The target is the UPF0102 protein Hsw_0266 from Hymenobacteraceae.

Target sequence: MPTAAHQLGHDGEETALQYLLARGYKLLYRNFRHRRAEVDLIMHRGRELLVFVEVKTRSSAQYGHPEEFVTERKRQLLRLAAEHLQEELNWAGDIRFDILALSPTTQGLRIEHFEDAFW

Starting nanobody, numbered sequentially along the chain: QVQLVESGGGSVQPGESLRLSCQASGRVSGFLYTAWYRQAPGKQRELVARIKLFGNIEYGDSAWGRFTISRDNTRNTVYLQMTSLNVEDTAVYYCNGGLLEEGRIVLLAEYWGRGTQVTVSS

Predicted complex (target, then binder):
């Protein structure tokens, strides 16, 4: 029984955050809500890049295409949240939508980061 | 292969202090977190304290106010300072760490030490 899978049942979003921090992103918001949109993590790199991250924790390891992780309704909500936040922050840099998929395996937690996964 | 080695366990009287050490060896590029867990006989393993890559700390309920986790990056060592020990702290204490391993896939691999016994008795 993999210990990582047990620990991650409660901490998938936290693991995603720590992974992104280790790769040089900084946290702006966690569990951001705007109207009906909920964004798991909003990260940035300086003033150049604002990243909206959807975290997906899976019970099995098979993943298809990253765009299949997020419904069209969810994409629409995320775009509206991004437009709102761009205005609020007077953001002049780029915006990116990412998916971070976490899958338990016998060897540990597999992390797949799909940069620029949808818009 | 990465190994986590605990030391510093032993027998003490109630009210005394102990400092546990966990040293990482092998090919270590950096842990996202390192933690101490403990397991008393007949009980489930429980989190004592966790320190994350950039220094944020999470304490378990049993450690609150009495135990302190810290890290010495020059020695690849994480410490657990335990004070005001009582008989309920008697357990095997395990070092635990999560390491990003980048190969064919990116994997957060979890490592466990073999444990060090702490016994508190009058």
């Amino acid at each position: 029984m993999p210990t990582a899978a047990h620990q991650l049942g409660h901490d998938g979003e936290e693991t995603a955050l720590q992974y992104l921090l280790a790769r040089g992103y900084k946290l702006l918001y966690r569990n951001f809500r705007h109207r009906r949109a909920e964004v798991d993590l909003i990260m940035h790199r300086g003033r150049e890049l604002l990243v909206f991250v959807e975290v997906k924790t899976r019970s099995s390891a098979q993943y298809g295409h990253p765009e299949e992780f997020v419904t069209e309704r969810k994409r629409q909500l995320l775009r509206l949240a991004a437009e709102h936040l761009q205005e609020e922050l007077n953001w002049a840099g780029d915006i990116r939508f990412d998916i971070l998929a976490l899958s338990p395996t016998t060897q540990g937690l597999r992390i797949e980061h799909f940069e620029d996964a949808f818009w | 292969q990465v190994q986590l080695v605990e030391s510093g366990g032993g027998s003490v009287q109630p009210g005394e202090s102990l400092r546990l050490s966990c040293q990482a060896s092998g090919r270590v590029s950096g842990f996202l977190y390192t933690a101490w867990y403990r397991q008393a006989p007949g009980k489930q393993r429980e989190l004592v304290a966790r320190i994350k890559l950039f220094g944020n700390i999470e304490y378990g309920d049993s450690a609150w106010g009495r135990f302190t986790i810290s890290r010495d990056n020059t020695r690849n060592t994480v410490y657990l300072q335990m004070t005001s020990l009582n008989v309920e702290d008697t357990a095997v204490y395990y070092c635990n760490g999560g390491l990003l391993e980048e190969g064919r896939i990116v994997l957060l691999a979890e490592y466990w030490g073999r444990g060090t016994q702490v016994t508190v008795s009058s």

All structures and effects on binding described here are computed predictions, not measurements.

## Variant 1: position 53

The starting nanobody is the first template. Its Leu53, in CDR2, rests against Ala22 on a target helix. What is the expected binding outcome of Leu53 to Phe?

Result: Probably diminished binding. The variant has no reliable pose, so its contacts cannot be read. A rigid aromatic ring may fit this spot less well than leucine does. The template stays.

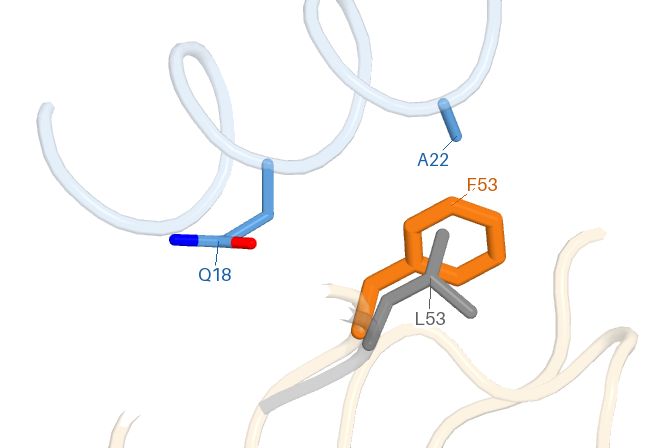
Leu53 to Phe near target Gln18 and Ala22, with the old side chain gray, the new one orange and target residues blue. Dashes in these pictures mark polar contacts in a single prediction; only those that persist from model to model count as bonds in the text.

## Variant 2: positions 53 and 102

Leu53 to Phe now comes with Glu102 to Gly in CDR3. The leucine touches target Ala22, and the glutamate forms a salt bridge with target Arg23. Which tag fits the prediction: better, worse or tie?

Result: Worse, again with an uncertain pose. Glycine cannot form the salt bridge, but Phe53 is unfavorable by itself, so the cost of losing Glu102 is unknown.

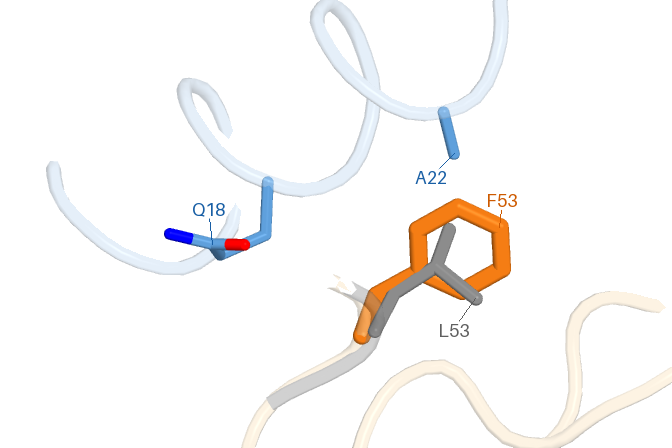
Leu53 to Phe in this variant, with target Gln18 and Ala22.

## Variant 3: position 105

Binder Ile105, in CDR3, lies against Arg110 on a target strand. What's the verdict on Ile105 to Arg?

Result: Unfavorable, with weaker predicted binding. No dependable pose emerges. Isoleucine can cover the hydrocarbon part of an arginine side chain, whereas a second arginine brings a like charge that plausibly repels it.

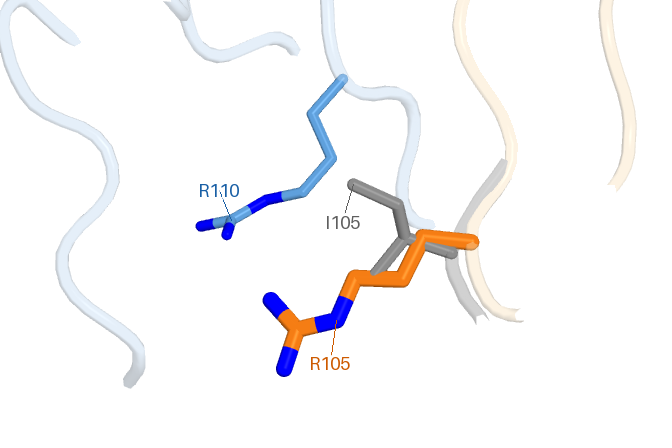
Ile105 to Arg beside target Arg110.

## Variant 4: position 108

Binder Leu108, in CDR3, hydrogen-bonds backbone to backbone with target Leu109 and also nestles against that residue. Does Leu108 to Asp leave binding unchanged?

Result: No, predicted binding goes down, and the binder's placement becomes uncertain. Aspartate gives up the hydrophobic contact and probably puts a charge where it is costly to shield from water.

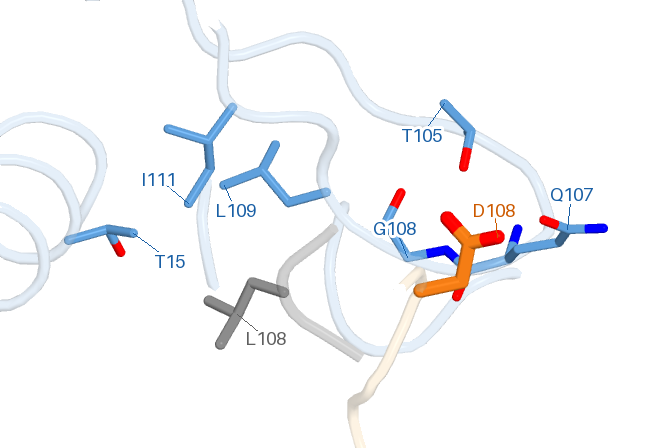
Leu108 to Asp, laid onto the template's pose, with target residues including Thr15, Leu109 and Ile111.

## Variant 5: position 52

Binder Lys52, in CDR2, forms a salt bridge with Glu14 on the target helix. What outcome is expected from Lys52 to Gln?

Result: Probably improved binding, and this variant becomes the template. Gln52 lies against target Glu14 and Gln18. Binder Phe54 gains a side-chain contact and a backbone hydrogen bond with Gln18, and binder Asn56 now hydrogen-bonds to Glu14, although Leu53 loses touch with target Ala22. The neutral amide seems to let CDR2 settle along the helix in a way that outweighs the lost salt bridge.

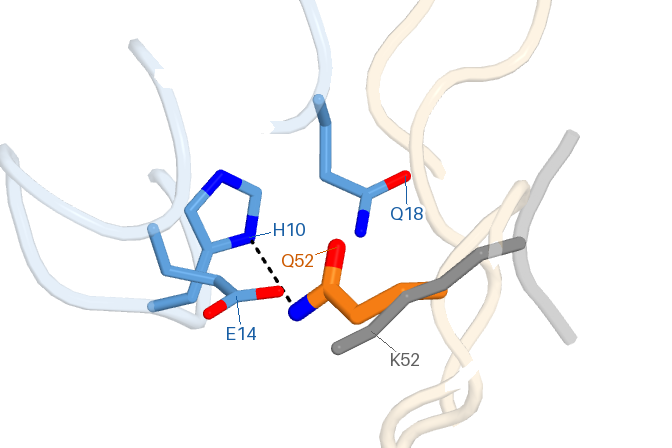
Lys52 to Gln with target His10, Glu14 and Gln18.

## Variant 6: positions 105 and 108

Binder Ile105 leans on target Arg110, while binder Leu108 meets target Leu109 through both backbone and side chain. Is Ile105 to Val with Leu108 to Ile better, worse or a tie?

Result: Worse, as predicted against the new template, which stays. Val105 still touches Arg110. Ile108 keeps the backbone hydrogen bond, but its side chain contacts target Ile111 in place of Leu109. Either the smaller valine or the reshaped residue 108 could be responsible.

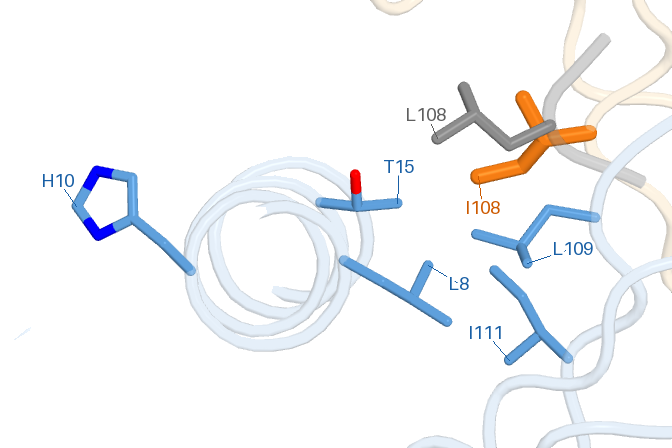
Leu108 to Ile with target residues including Thr15, Leu109 and Ile111.

## Variant 7: positions 33 and 105

Binder Tyr33, in CDR1, only grazes target Gln7, and binder Ile105 contacts target Arg110. What's the verdict on Tyr33 to Lys with Ile105 to Leu?

Result: Very unfavorable, with much weaker predicted binding and no trustworthy pose. Swapping a ring for a charged chain is the more drastic substitution, but this variant cannot separate the two.

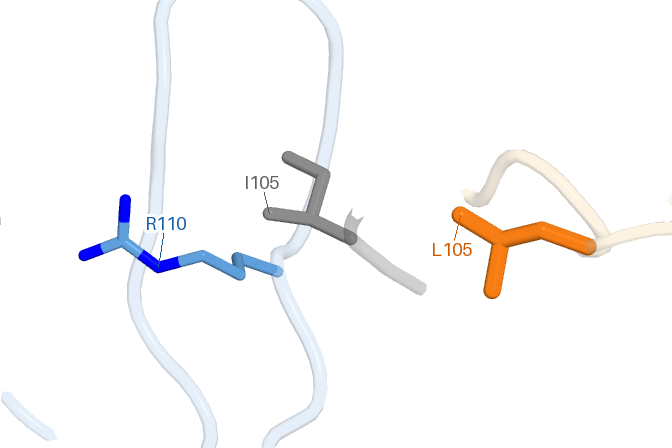
Ile105 to Leu near target Arg110, laid onto the template's pose.

## Variant 8: position 108

Binder Leu108 makes its backbone hydrogen bond and hydrophobic contact with target Leu109. Does Leu108 to Val leave binding unchanged?

Result: Yes, predicted binding is about the same, and the template keeps leucine. Val108 holds the backbone bond and touches target Ile111 instead. The pose shifts, and binder Glu110 gains a backbone hydrogen bond with target Gln107. A smaller aliphatic residue appears tolerable, perhaps because the adjustment compensates for it.

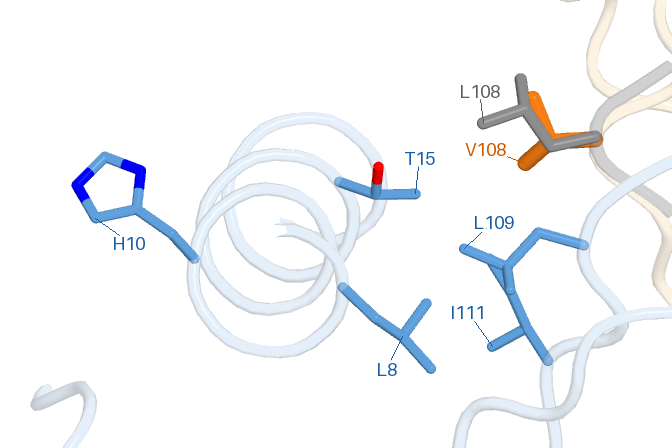
Leu108 to Val with target residues including Thr15, Leu109 and Ile111.

## Variant 9: positions 33 and 56

Binder Tyr33 brushes target Gln7, and binder Asn56, in CDR2, hydrogen-bonds to target Glu14. What outcome is expected from Tyr33 to Leu with Asn56 to Met?

Result: Probably greatly diminished binding, with the pose unresolved. Methionine cannot donate asparagine's side-chain hydrogen bond, and leucine lacks tyrosine's ring. Either loss, or both, may matter.

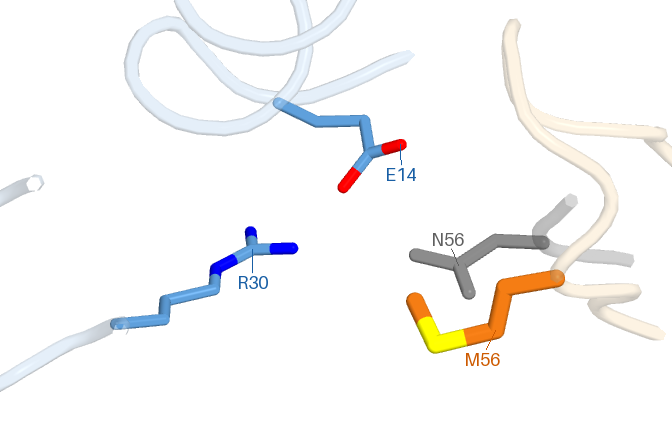
Asn56 to Met, laid onto the template's pose, with target Glu14 and Arg30.

## Variant 10: position 107

Binder Leu107, in CDR3, lies across target Gln107, Gly108 and Leu109. How should Leu107 to Tyr be tagged: better, worse or tie?

Result: Worse in predicted binding. Tyr107 touches target Thr105, Gln107 and Arg110 and hydrogen-bonds to Gln107. In CDR2, however, Phe54 stops packing against target Gln18 and Asn56 loses its bond to target Glu14. The larger ring may nudge the whole binder, buying local contacts at the expense of those on the helix.

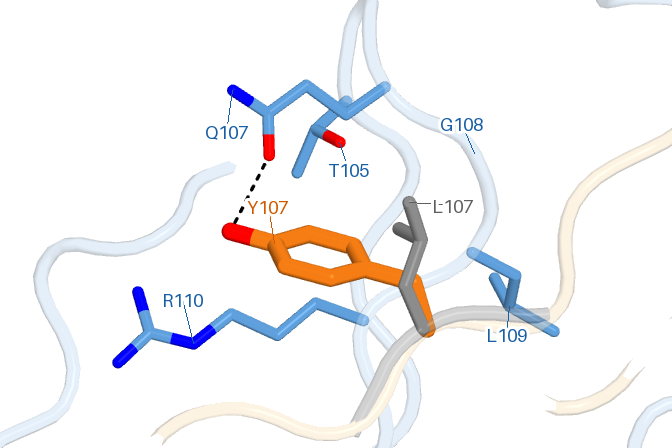
Leu107 to Tyr with target Thr105, Gln107, Gly108, Leu109 and Arg110.

## Variant 11: position 108

Binder Leu108 sits against target Leu109, with their backbones hydrogen-bonded. What's the verdict on Leu108 to Phe?

Result: Strongly unfavorable, with far weaker predicted binding. No convincing pose is found. Since valine is tolerated while aspartate and phenylalanine are not, the site seems to need a nonpolar side chain of limited size. The ring may prevent the backbones from pairing.

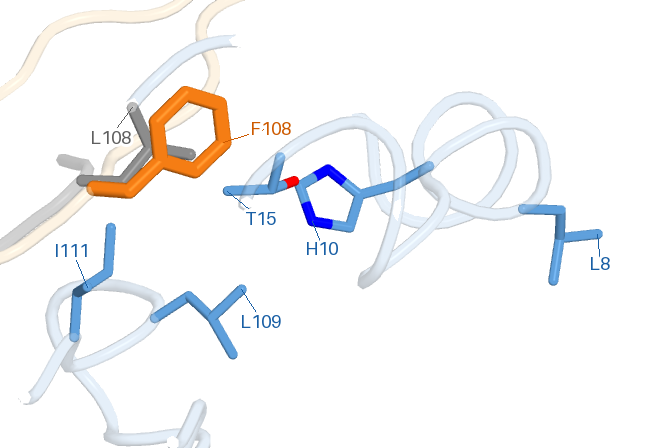
Leu108 to Phe with target residues including Thr15, Leu109 and Ile111.

## Variant 12: positions 53 and 108

In the current template, the backbone of Leu53 hydrogen-bonds to target Gln18, and Leu108 pairs with target Leu109. Does Leu53 to Val with Leu108 to Phe leave binding unchanged?

Result: No, predicted binding drops sharply and the pose is unreliable. Phe108 alone causes a large drop, so little can be learned about Val53 except that it brings no rescue.

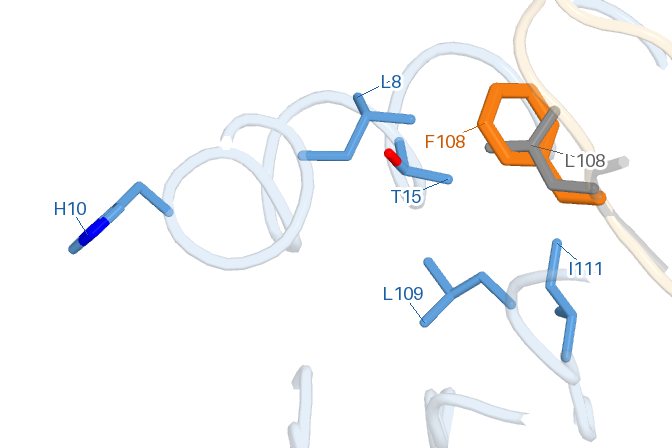
Leu108 to Phe in this variant, with target residues including Thr15, Leu109 and Ile111.

## Variant 13: positions 33 and 105

Binder Tyr33 has only a glancing contact with target Gln7, and binder Ile105 rests on target Arg110. What is expected of Tyr33 to Ser with Ile105 to Leu?

Result: Probably much weaker binding, without a well-defined pose. Every large drop involving Leu105 also involves the loss of Tyr33, so the leucine cannot be judged separately.

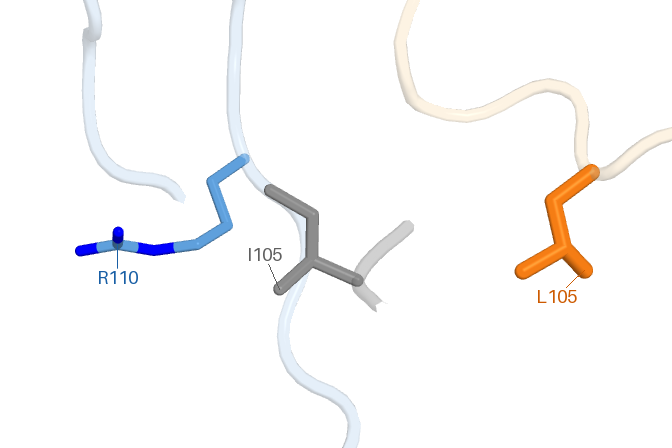
Ile105 to Leu in this variant, laid onto the template's pose beside target Arg110.

## Variant 14: position 33

Binder Tyr33 just reaches target Gln7. Is Tyr33 to Thr, on its own, better, worse or a tie?

Result: Far worse in the prediction, with no credible pose. Such a faint target contact does not explain so large an effect. The ring may instead support the nanobody's own binding loops, which would also fit the drops in the variants carrying Lys, Leu or Ser here.

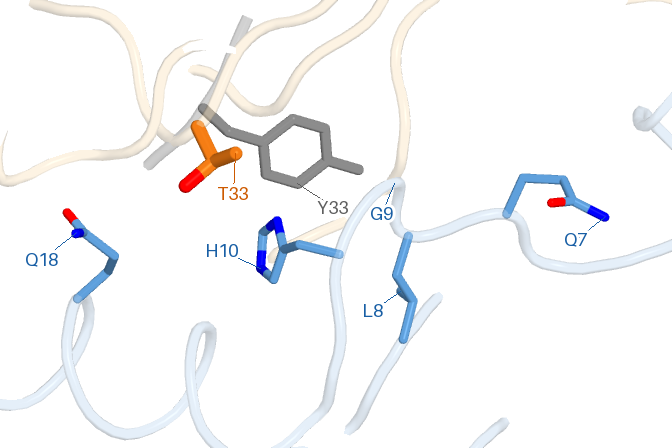
Tyr33 to Thr, laid onto the template's pose, with target Gln7, Leu8, Gly9, His10 and Gln18.

## Variant 15: position 54

Binder Phe54, in CDR2, covers target Gln18, Leu21 and Ala22, and its backbone hydrogen-bonds to Gln18. What's the verdict on Phe54 to Asp?

Result: Favorable: predicted binding improves, and this variant is the new template. Asp54 keeps the backbone bond, adds another hydrogen bond to Gln18 and still touches Gln18 and Leu21. Binder Leu53 regains target Ala22. The extra bond, and perhaps the room left for Leu53, appear to outweigh the negative charge now close to target Glu14.

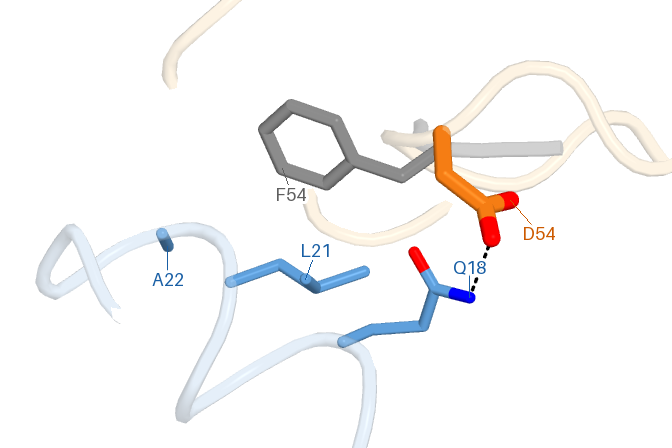
Phe54 to Asp with target Gln18, Leu21 and Ala22.

## Variant 16: positions 33 and 109

Binder Tyr33 now has no consistent target contact, and binder Ala109, in CDR3, skims target Gln107. Does Tyr33 to Trp with Ala109 to Ile leave binding unchanged?

Result: No, predicted binding goes up, and both substitutions enter the template. Trp33 makes no consistent target contact either, and Ile109 still only skims Gln107. Binder Leu107 gains target Arg110 while leaving Gln107 and Gly108, and Asp54 loses its packing against target Gln18. These contacts do not clearly explain the gain. The larger side chains may brace the binder's loops, but neither can be credited alone.

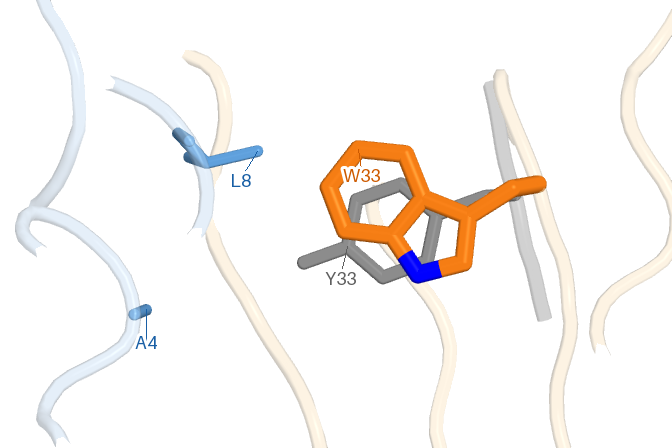
Tyr33 to Trp with target Ala4 and Leu8.

## Variant 17: positions 30 and 101

Neither binder Gly30, in CDR1, nor Glu101, in CDR3, touches the target consistently. What outcome is expected from Gly30 to Asp with Glu101 to Arg?

Result: Probably unchanged binding, so the template stays. Asp30 remains without a stable contact. Arg101 hydrogen-bonds to target Gln107, and binder Arg50 gains a bond to the backbone of target Gly9. These bonds may do little more than replace bonds to water, or the two substitutions may offset each other.

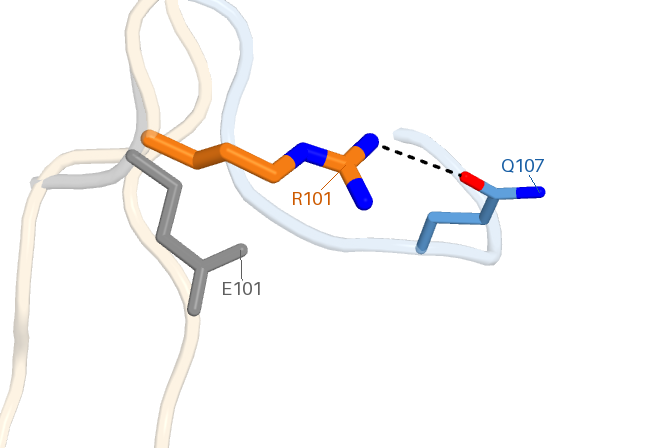
Glu101 to Arg beside target Gln107.

## Variant 18: positions 52 and 100

Binder Gln52 lies against target Glu14 and Gln18, and binder Leu100, in CDR3, against target Tyr19. Which tag suits Gln52 to Lys with Leu100 to Met: better, worse or tie?

Result: Worse in predicted binding, and neither substitution is kept. Lys52 touches the same residues and restores the salt bridge to Glu14, while Met100 still meets Tyr19. The drop agrees with the earlier preference for glutamine at 52, although the more flexible methionine may contribute.

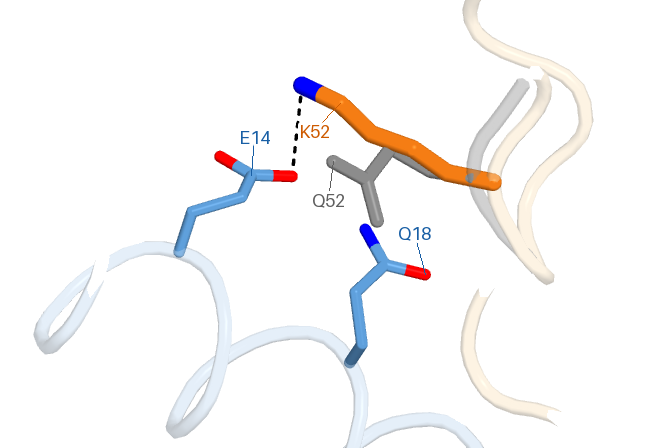
Gln52 to Lys with target Glu14 and Gln18.

## What the target wants

The best design is variant 16, carrying Tyr33 to Trp, Lys52 to Gln, Phe54 to Asp and Ala109 to Ile. It is predicted to bind far better than the starting nanobody, with moderate confidence in the modelled interface.

Final sequence: QVQLVESGGGSVQPGESLRLSCQASGRVSGFLWTAWYRQAPGKQRELVARIQLDGNIEYGDSAWGRFTISRDNTRNTVYLQMTSLNVEDTAVYYCNGGLLEEGRIVLLIEYWGRGTQVTVSS

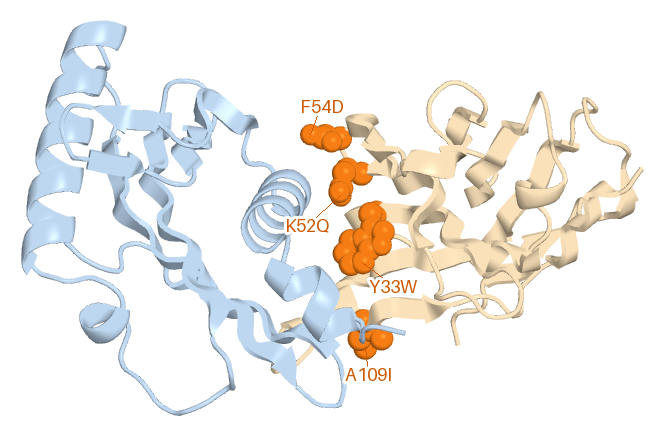
The final complex, with the target pale blue, the binder pale orange and the side chains that differ from the start as orange spheres.

The predictions favor a binder that grips both a target helix and a target strand. On the helix, they favor neutral, polar Gln52 against target Glu14 and Gln18, and small, polar Asp54 hydrogen-bonding to Gln18. Binder Leu53 bonds to Gln18 through its backbone and covers target Leu21 and Ala22. Binder Leu32 meets target Gln18 and Tyr19, Leu100 also meets Tyr19, and Glu102 pairs with target Arg23, though none of these three is tested alone.

On the strand, binder Val106 and Leu108 pair their backbones with target Ile111 and Leu109, respectively, while binder Ile105 and Leu107 lie against target Arg110. The predictions favor moderately sized aliphatic side chains along this stretch, with leucine or valine at 108. They also favor a large aromatic residue at binder position 33, despite its scant contact with the target.

The choices they disfavor in the binder are aromatic rings at 53, 107 and 108, a positive charge at 52 or 105, a negative charge at 108, and loss of the ring at 33. An added salt bridge or hydrogen bond is no guarantee of better predicted binding, which seems to depend on keeping the helix and strand contacts seated together.